Target: phosphopantetheine-binding protein from Streptomycetaceae

Target sequence: MSQGQLSNSAERPVEEVAELWTALLHRKSVPHDVSFIELGGDSLLIIALLEEIEGRFGVYLEAEEVLEDLTVTGIATAIAGARQAG

Starting antibody Fv, with heavy (HC) and light (LC) chains each numbered sequentially: VH: EVQLVESGGGLVQPGGSLRLSCAASGFTFRYSFMNWVRQAPGKGLEWVGEIWSATPGATTHYAESVKGRFTISRDDSKNSLYLQMNSLKTEDTAVYYCARFPPGTGIGGPDIVNMAPWGQGTTVTVSS VL: DIVMTQTPLSLSVTPGQPASISCKSSQSLQDFYGVTFLNWVLQKPGQSPQRLIYEVSKRDSGVPDRFSGSGSGTDFTLKISRVEAEDVGVYYCMQMLTLTTFGQGTKLEIK

Predicted structure:
């Protein structure tokens, strides 16, 4: 099933995810297409990231899905997809 | 709705001290990098300093004109930002704003943040 | 420190006409990752400042589309396609790459 067809009906929370990136990585702004790890995120910060996503956005993301594209855009897309499936 | 409310301004003599507060609501304060900006009467905006999100520890930076005299702190449990001003000079007379400059305000998302708010300001007058 | 220079410092515009404000920085505002740290702020008469544009060209929520930002490197522009009476105030460019600094401000008035 193409993710592109589902994205037309859901808003991706790109700016909200970017703010979470900046808070965890201590950067004032971040590129949306560079991985959390490349920006200096470690395994403890990834755990914190997943906890904040669940708490703030009300979704639970599968670890395999998260690790496939651990960027602002990738996570925002995954959040939008999880809300539609919900 | 997002709100920032400054307080603690007043009249103080040169060499004196004053502590400003900023009460925040309507957004996740612990994520936010917070700023103090001032505006002297009839003048433009001047950045005073910043404090970053608390993890791993709140990083602060200051404008050269206030470095060593002003200290920014935050209390995330109270959603509050503070500015401790010591050794005040007449050129510190201004309206002081707290401000947040997020990387975006969202468009149509689940956590739409309404604008990047500034407070209404609190006035500090340093005069003998 | 990064110096921000605005031109003009004062602008008087007939309603419905375009306006353009230039901002130049003393060094590039782009970081290693390609993000450019240039914002535009408006302070209307008697009001607190409000951000209009972030990352050069991205409008904050609720900002009318007659406002547009452009530029790169050290050279940036804010344009208002059709000025309205509510647009009066002082416009500041603002950089956040190294610390934060404002331009001098551009006062926009209606003829």
């Amino acid at each position: 099933m193409s993710q592109g067809q589902l994205s037309n009906s859901a808003e991706r929370p790109v700016e909200e995810v970017a703010e979470l990136w900046t808070a965890l990585l201590h950067r004032k702004s971040v590129p949306h297409d560079v991985s959390f790890i490349e920006l200096g995120g470690d395994s403890l910060l990834i755990i914190a990231l997943l906890e904040e996503i669940e708490g703030r956005f009300g979704v639970y993301l599968e670890a395999e899905e998260v690790l496939e594209d651990l960027t602002v855009t990738g996570i925002a897309t995954a959040i939008a997809g999880a809300r539609q499936a919900g | 709705e997002v709100q920032l409310v400054e307080s603690g301004g007043g009249l103080v003599q040169p060499g004196g001290s004053l502590r400003l507060s900023c009460a925040a609501s309507g957004f996740t304060f612990r994520y936010s990098f917070m700023n103090w900006v001032r505006q002297a009467p009839g003048k433009g905006l001047e950045w005073v300093g910043e404090i970053w999100s608390a993890t791993p520890g709140a990083t602060t930076h200051y404008a050269e004109s206030v470095k060593g005299r002003f200290t920014i702190s935050r209390d995330d449990s109270k959603n509050s930002l503070y500015l401790q001003m010591n050794s005040l000079k007449t050129e510190d007379t201004a309206v002081y704003y707290c401000a947040r400059f997020p990387p975006g305000t969202g468009i149509g998302g689940p956590d739409i943040v309404n604008m990047a708010p500034w407070g209404q300001g609190t006035t500090v007058t340093v005069s003998s | 420190d990064i110096v921000m220079t605005q031109t003009p410092l004062s602008l008087s515009v007939t309603p419905g006409q375009p306006a353009s404000i230039s901002c130049k920085s003393s060094q590039s505002l782009q970081d290693f990752y390609g993000v450019t740290f240039l914002n535009w702020v408006l302070q209307k008469p008697g009001q607190s400042p409000q951000r209009l544009i972030y990352e050069v060209s991205k409008r904050d929520s609720g900002v009318p589309d007659r406002f547009s930002g452009s530029g790169s490197g050290t050279d940036f522009t804010l344009k208002i396609s059709r000025v309205e009476a509510e647009d009066v105030g002082v416009y500041y460019c603002m950089q956040m790459l190294t610390l934060t600094t404002f331009g001098q401000g551009t006062k926009l008035e209606i003829k």

All structures and binding outcomes here are computed predictions, and none was measured experimentally.

## Design 1: HC G104->A

The HC G104->A variant was predicted to bind far more avidly than the starting Fv and became the template. In CDR-H3, glycine had only grazed target E15, whereas alanine, in a shifted pose, made a backbone-to-backbone hydrogen bond with target K28. HC P103 also gained packing on that lysine, while HC F33 lost contacts. Alanine restricts the backbone more than glycine does, which may have steadied the loop.

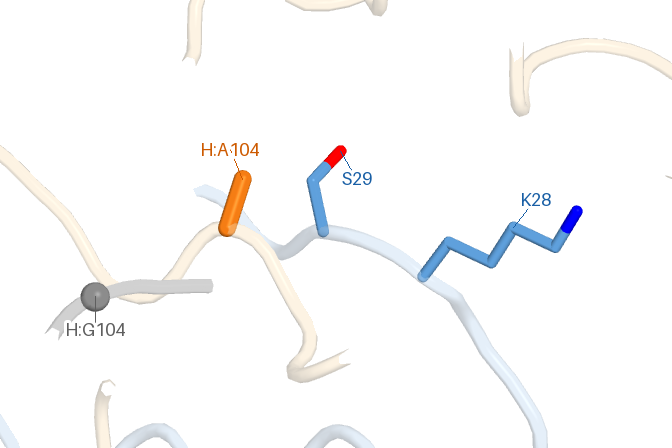
HC G104->A near target K28 and S29, with the old binder laid onto the new pose (old side chain gray, new orange, target blue). Dashes in these pictures mark polar contacts in a single prediction; some don't hold up in repeat predictions, and the text doesn't count them.

## Design 2: HC T55->L

The HC T55->L variant bound better in the prediction and was carried forward as the template. In CDR-H2, threonine had touched target L24 and made a backbone hydrogen bond to target H26. Leucine gave up that bond and lay against target A23 and L24, and HC P56 joined it on L24. A larger nonpolar side chain probably suited this hydrophobic stretch of helix.

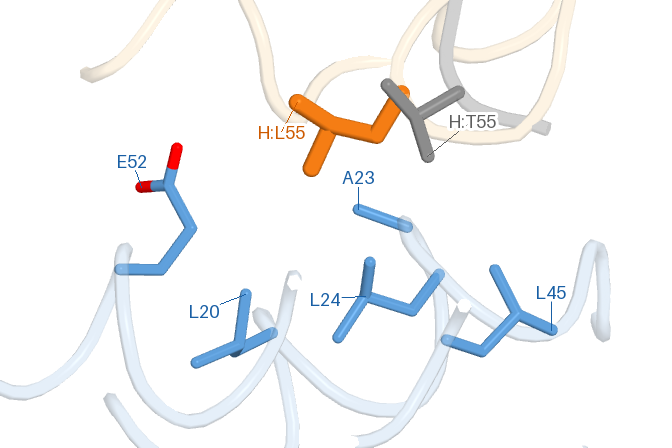
HC T55->L beside target L20, A23, L24, L45 and E52.

## Design 3: LC L97->I

With LC L97->I in place, predicted binding was about the same as for the template, which was kept. Both isomers only brushed target K28 from CDR-L3, so the change in branching probably had little to act on.

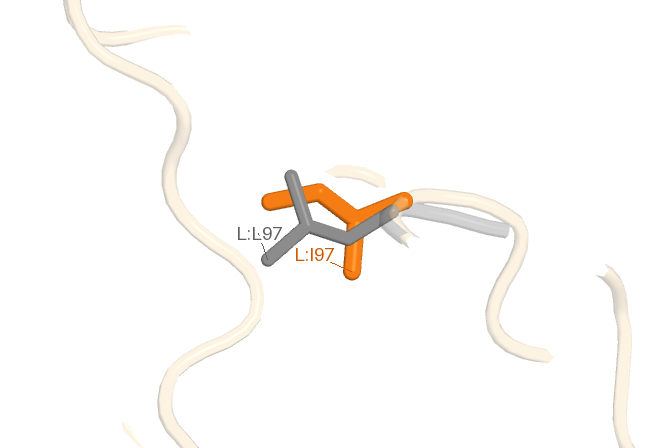
LC L97->I, with no target residue close enough to draw.

## Design 4: HC L55->A/LC Y33->D

On making HC L55->A/LC Y33->D, recognition of the target was expected to deteriorate, and the pair was dropped. Alanine restored the backbone hydrogen bond to target H26 but lost the packing on target A23 and L24. In CDR-L1, aspartate traded tyrosine's contact with target P31 for a salt bridge to target R27. The polar gains apparently did not repay the lost packing, though neither change was tested alone.

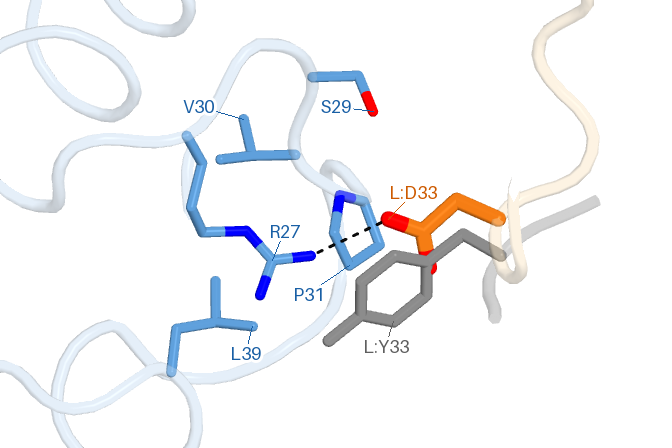
LC Y33->D near target R27, P31 and L39.

## Design 5: HC Y31->F

Relative to the template, HC Y31->F seemed to leave modelled complex formation unaffected and was not adopted. The CDR-H1 ring still rested on target E19, L20, A23, E52 and R56, but the hydrogen bond to E52 was gone. This suggested that the ring mattered more than the hydroxyl.

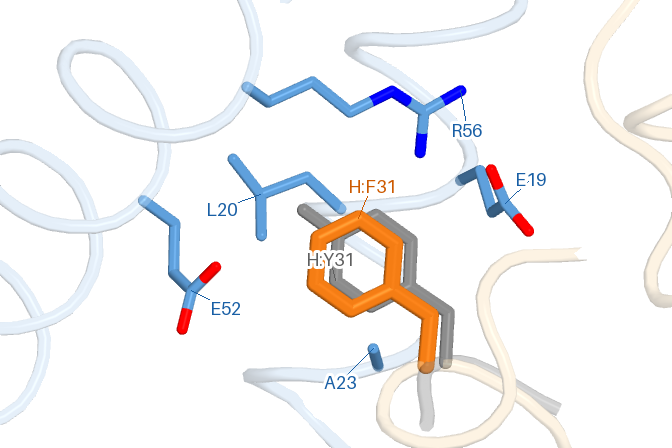
HC Y31->F among target E19, L20, A23, E52 and R56.

## Design 6: HC E50->N/HC P56->I

The HC E50->N/HC P56->I variant was predicted to bind far less avidly than the template and was set aside. In CDR-H2, the glutamate had made only glancing contact with target K28, while the proline had sat against target L24 and H26. The variant could not be placed reliably on the target, so contacts could not explain the loss. Removing either the charge or proline's rigidity might have contributed.

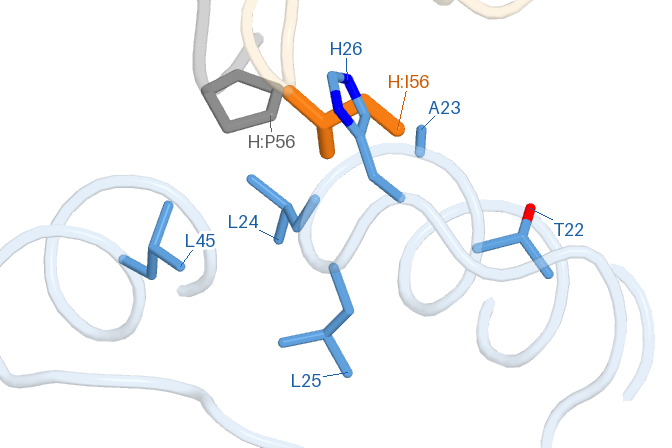
HC P56->I laid onto the template's pose, near target A23, L24, H26 and L45.

## Design 7: HC P103->D/HC G109->T

The HC P103->D/HC G109->T variant bound far worse, as modelled, and was not kept. Proline had packed against target T22 and K28, but aspartate found no lasting contact, and neighboring HC A104 lost its backbone bond to K28. HC position 109, also in CDR-H3, had no steady contact with either side chain. Losing the proline was a plausible cause, but replacing the glycine could also have reshaped the loop.

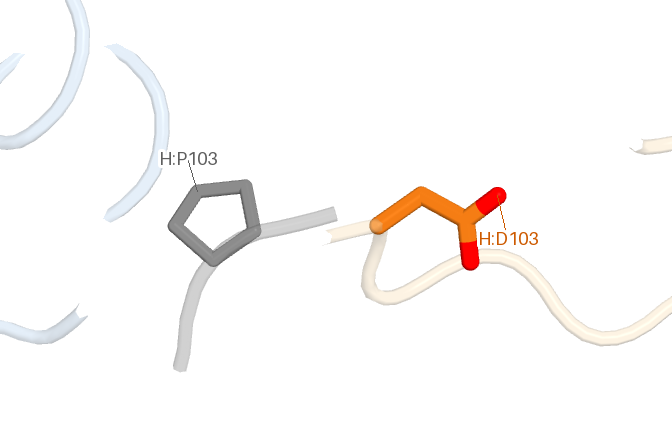
HC P103->D, with the old binder laid onto the new pose and no target residue close enough to draw.

## Design 8: HC I112->R

With HC I112->R in place, computed binding roughly matched that of the template, which stayed unchanged. Isoleucine in CDR-H3 had made no consistent contact. Arginine formed a salt bridge with target E16 but also approached target R56, so attraction and repulsion may have cancelled.

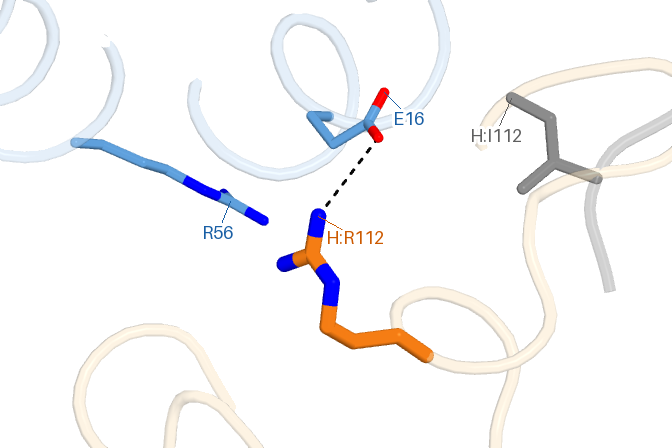
HC I112->R near target E16 and R56, with the old binder laid onto the new pose.

## Design 9: HC A104->Y

After HC A104->Y, recognition was predicted to continue unaltered, so alanine stayed. Tyrosine lost alanine's packing on target S29 but preserved the backbone hydrogen bond with target K28. Main-chain geometry seemed to count for more here than side-chain size.

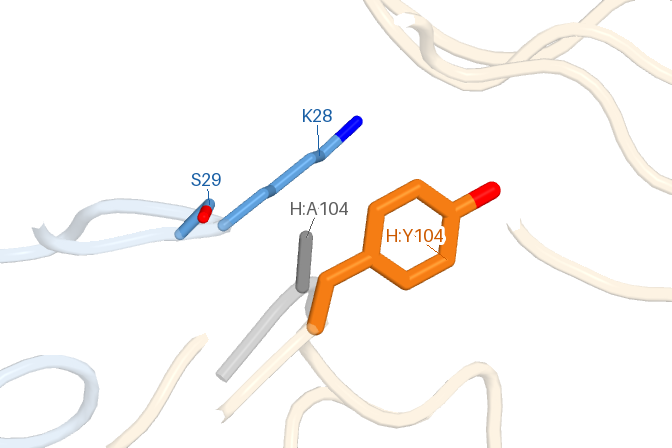
HC A104->Y beside target K28 and S29.

## Design 10: HC P56->R

Compared with the template, HC P56->R seemed to disfavor complex formation in the model and was dropped. Arginine kept proline's contact with target L24, bonded to its backbone and reached target L45, but left target H26. HC F33 also came off H26, and HC S53 lost its hydrogen bond to the backbone of target A23. The long, flexible side chain may have disturbed the surrounding fit.

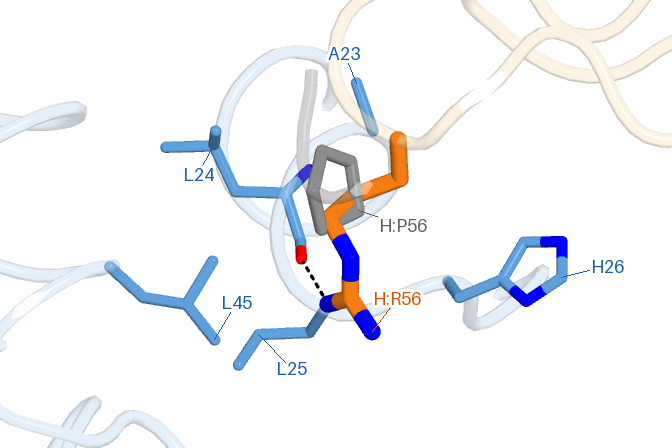
HC P56->R near target A23, L24, H26 and L45.

## Design 11: HC R30->F/HC S53->L

The HC R30->F/HC S53->L variant was expected to bind far less avidly than the template and went no further. Phenylalanine in CDR-H1 lost arginine's salt bridge to target E52 and merely skimmed target R56. Leucine in CDR-H2 lost serine's hydrogen bonds to target A23 and H26, and the pose shifted. Both changes removed polar anchors, so the loss could not be assigned to one.

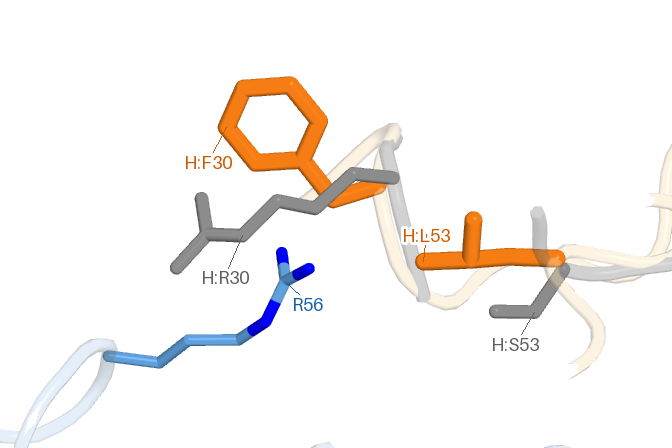
HC R30->F/HC S53->L and target R56, with the old binder laid onto the new pose.

## Design 12: LC L99->W

The LC L99->W variant bound about equally well in the prediction, leaving the template as it was. Both residues hydrogen-bonded to target K28 through the CDR-L3 backbone, which probably made the extra bulk irrelevant.

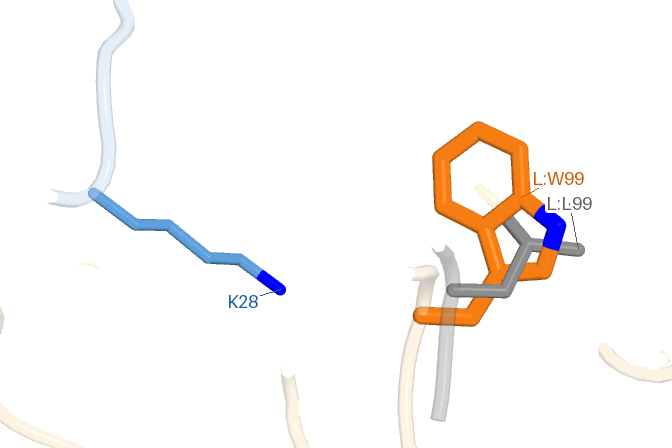
LC L99->W beside target K28.

## Design 13: LC L99->E

With LC L99->E in place, modelled binding was about the same as for the template, and leucine was retained. Glutamate lost the backbone hydrogen bond to target K28, but adjacent LC T98 formed one, which may have compensated.

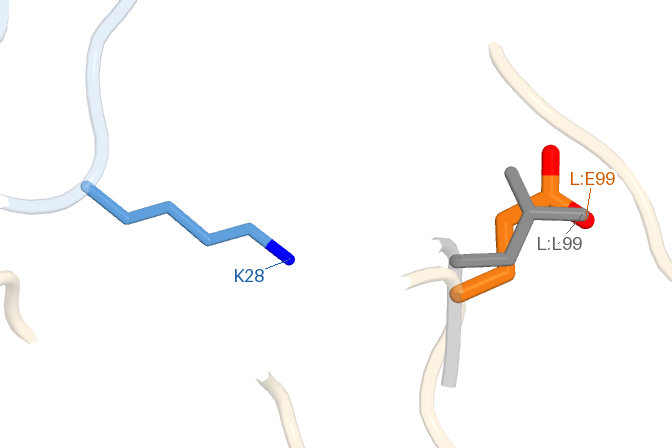
LC L99->E beside target K28.

## Design 14: HC R30->A/LC D31->M

On making HC R30->A/LC D31->M, recognition was predicted to deteriorate sharply, and both changes were discarded. The arginine had paired with target E52, and the CDR-L1 aspartate had hydrogen-bonded to target S29. Nonpolar side chains seemed poor substitutes, but no dependable pose emerged to show what had happened or which change mattered.

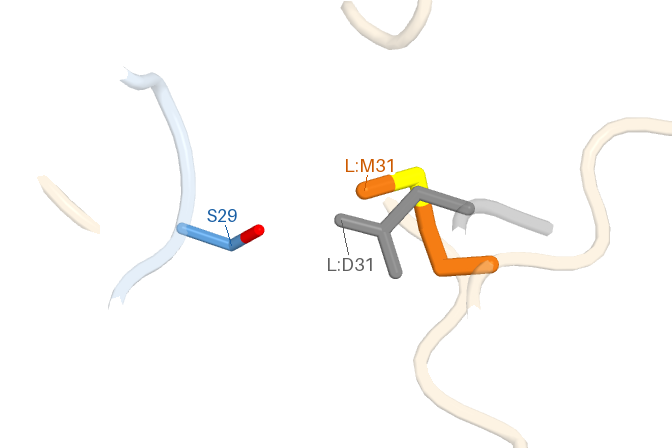
LC D31->M laid onto the template's pose, near target S29.

## Design 15: HC S53->D/HC G106->K

Relative to the template, HC S53->D/HC G106->K strongly disfavored predicted complex formation and was not adopted. Serine had hydrogen-bonded to target A23 and H26, while the CDR-H3 glycine had scarcely reached target H32. The variant's pose was too uncertain to interpret. Aspartate may have fitted poorly against the target backbone, but the lysine could equally have altered CDR-H3.

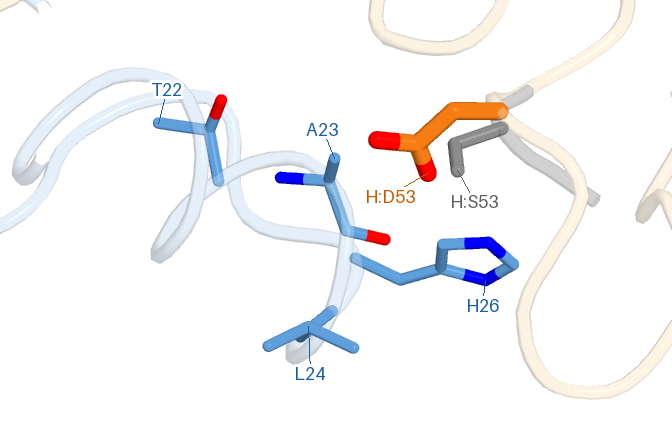
HC S53->D laid onto the template's pose, near target T22, A23, L24 and H26.

## Design 16: HC Y31->W/HC I107->G

The HC Y31->W/HC I107->G variant was predicted to bind more avidly than the template and replaced it. Tryptophan kept tyrosine's contacts, including a hydrogen bond to target E52, and extended to target E16. In CDR-H3, glycine made a backbone hydrogen bond to target E15, where isoleucine had had no stable contact. The broader ring, the freer backbone or both may have helped.

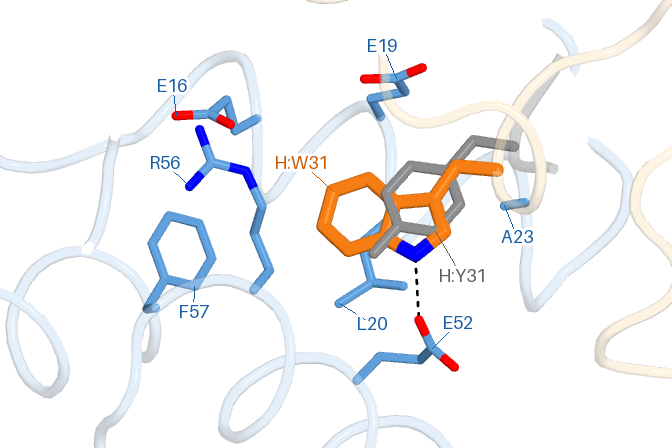
HC Y31->W among target E16, E19, L20, A23, E52 and R56.

## Design 17: HC W52->M/HC T105->I

The HC W52->M/HC T105->I variant bound about as well as the new template, by computation, and was not carried forward. Methionine in CDR-H2 held tryptophan's contact with target H26 but not with K28. Isoleucine in CDR-H3 lost target E19 but kept threonine's packing on target E15 and A18 and its backbone bond to target H32. The retained contacts were apparently enough.

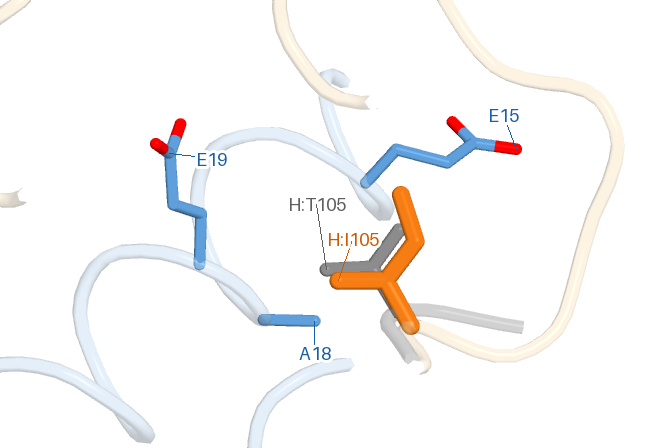
HC T105->I near target E15, A18 and E19.

## Design 18: HC W31->P

With HC W31->P in place, predicted binding was weaker than for the template, so tryptophan stayed. Proline touched only target E19, losing the rest of the ring's packing and the hydrogen bond to target E52. It was probably too small to span the helical surface.

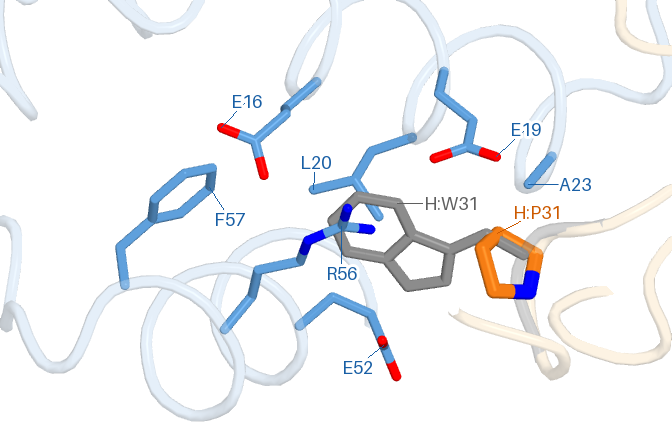
HC W31->P among target E16, E19, L20, A23, E52 and R56.

## Final design

Design 16 ranked best overall, with predicted binding far better than that of the starting Fv. It carried HC Y31->W/HC T55->L/HC G104->A/HC I107->G.

Final sequence: VH: EVQLVESGGGLVQPGGSLRLSCAASGFTFRWSFMNWVRQAPGKGLEWVGEIWSALPGATTHYAESVKGRFTISRDDSKNSLYLQMNSLKTEDTAVYYCARFPPATGGGGPDIVNMAPWGQGTTVTVSS VL: DIVMTQTPLSLSVTPGQPASISCKSSQSLQDFYGVTFLNWVLQKPGQSPQRLIYEVSKRDSGVPDRFSGSGSGTDFTLKISRVEAEDVGVYYCMQMLTLTTFGQGTKLEIK

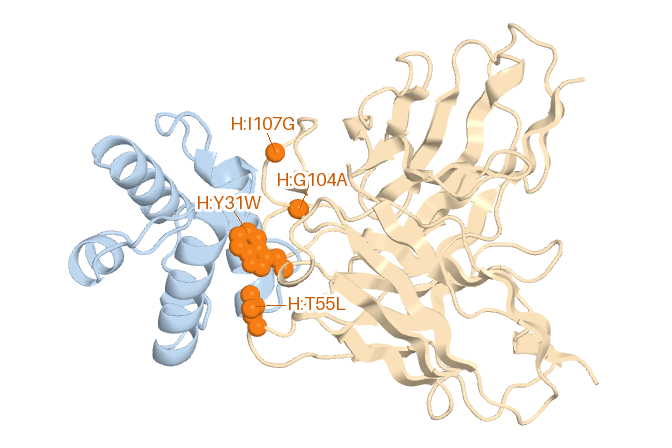
The final complex, with the target pale blue, the binder pale orange and side chains that differ from the start as orange spheres.

## What the predictions favored

On the target's helices, the predictions favored an aromatic ring at HC 31 over target E19, L20, A23, E52 and R56, and a nonpolar side chain such as leucine at HC 55 against target L24. The best design also kept salt bridges from HC R30 to target E52 and from HC R100 to target E19.

Along the target loop from H26 to S29, they favored proline at HC 56 and alanine or tyrosine over glycine at HC 104, whose backbone bonded to target K28. HC S53, HC P103 and LC D31 looked worth preserving, although they, like HC R30, were changed only in pairs. Glycine at HC 107 was likewise never tested alone.

LC 97, LC 99 and HC 112 tolerated the substitutions tried without predicted gain. The predictions argued against small residues at HC 31 or HC 55, replacing the interface prolines, and swapping polar anchors for nonpolar side chains. A new salt bridge was not by itself enough to improve a design.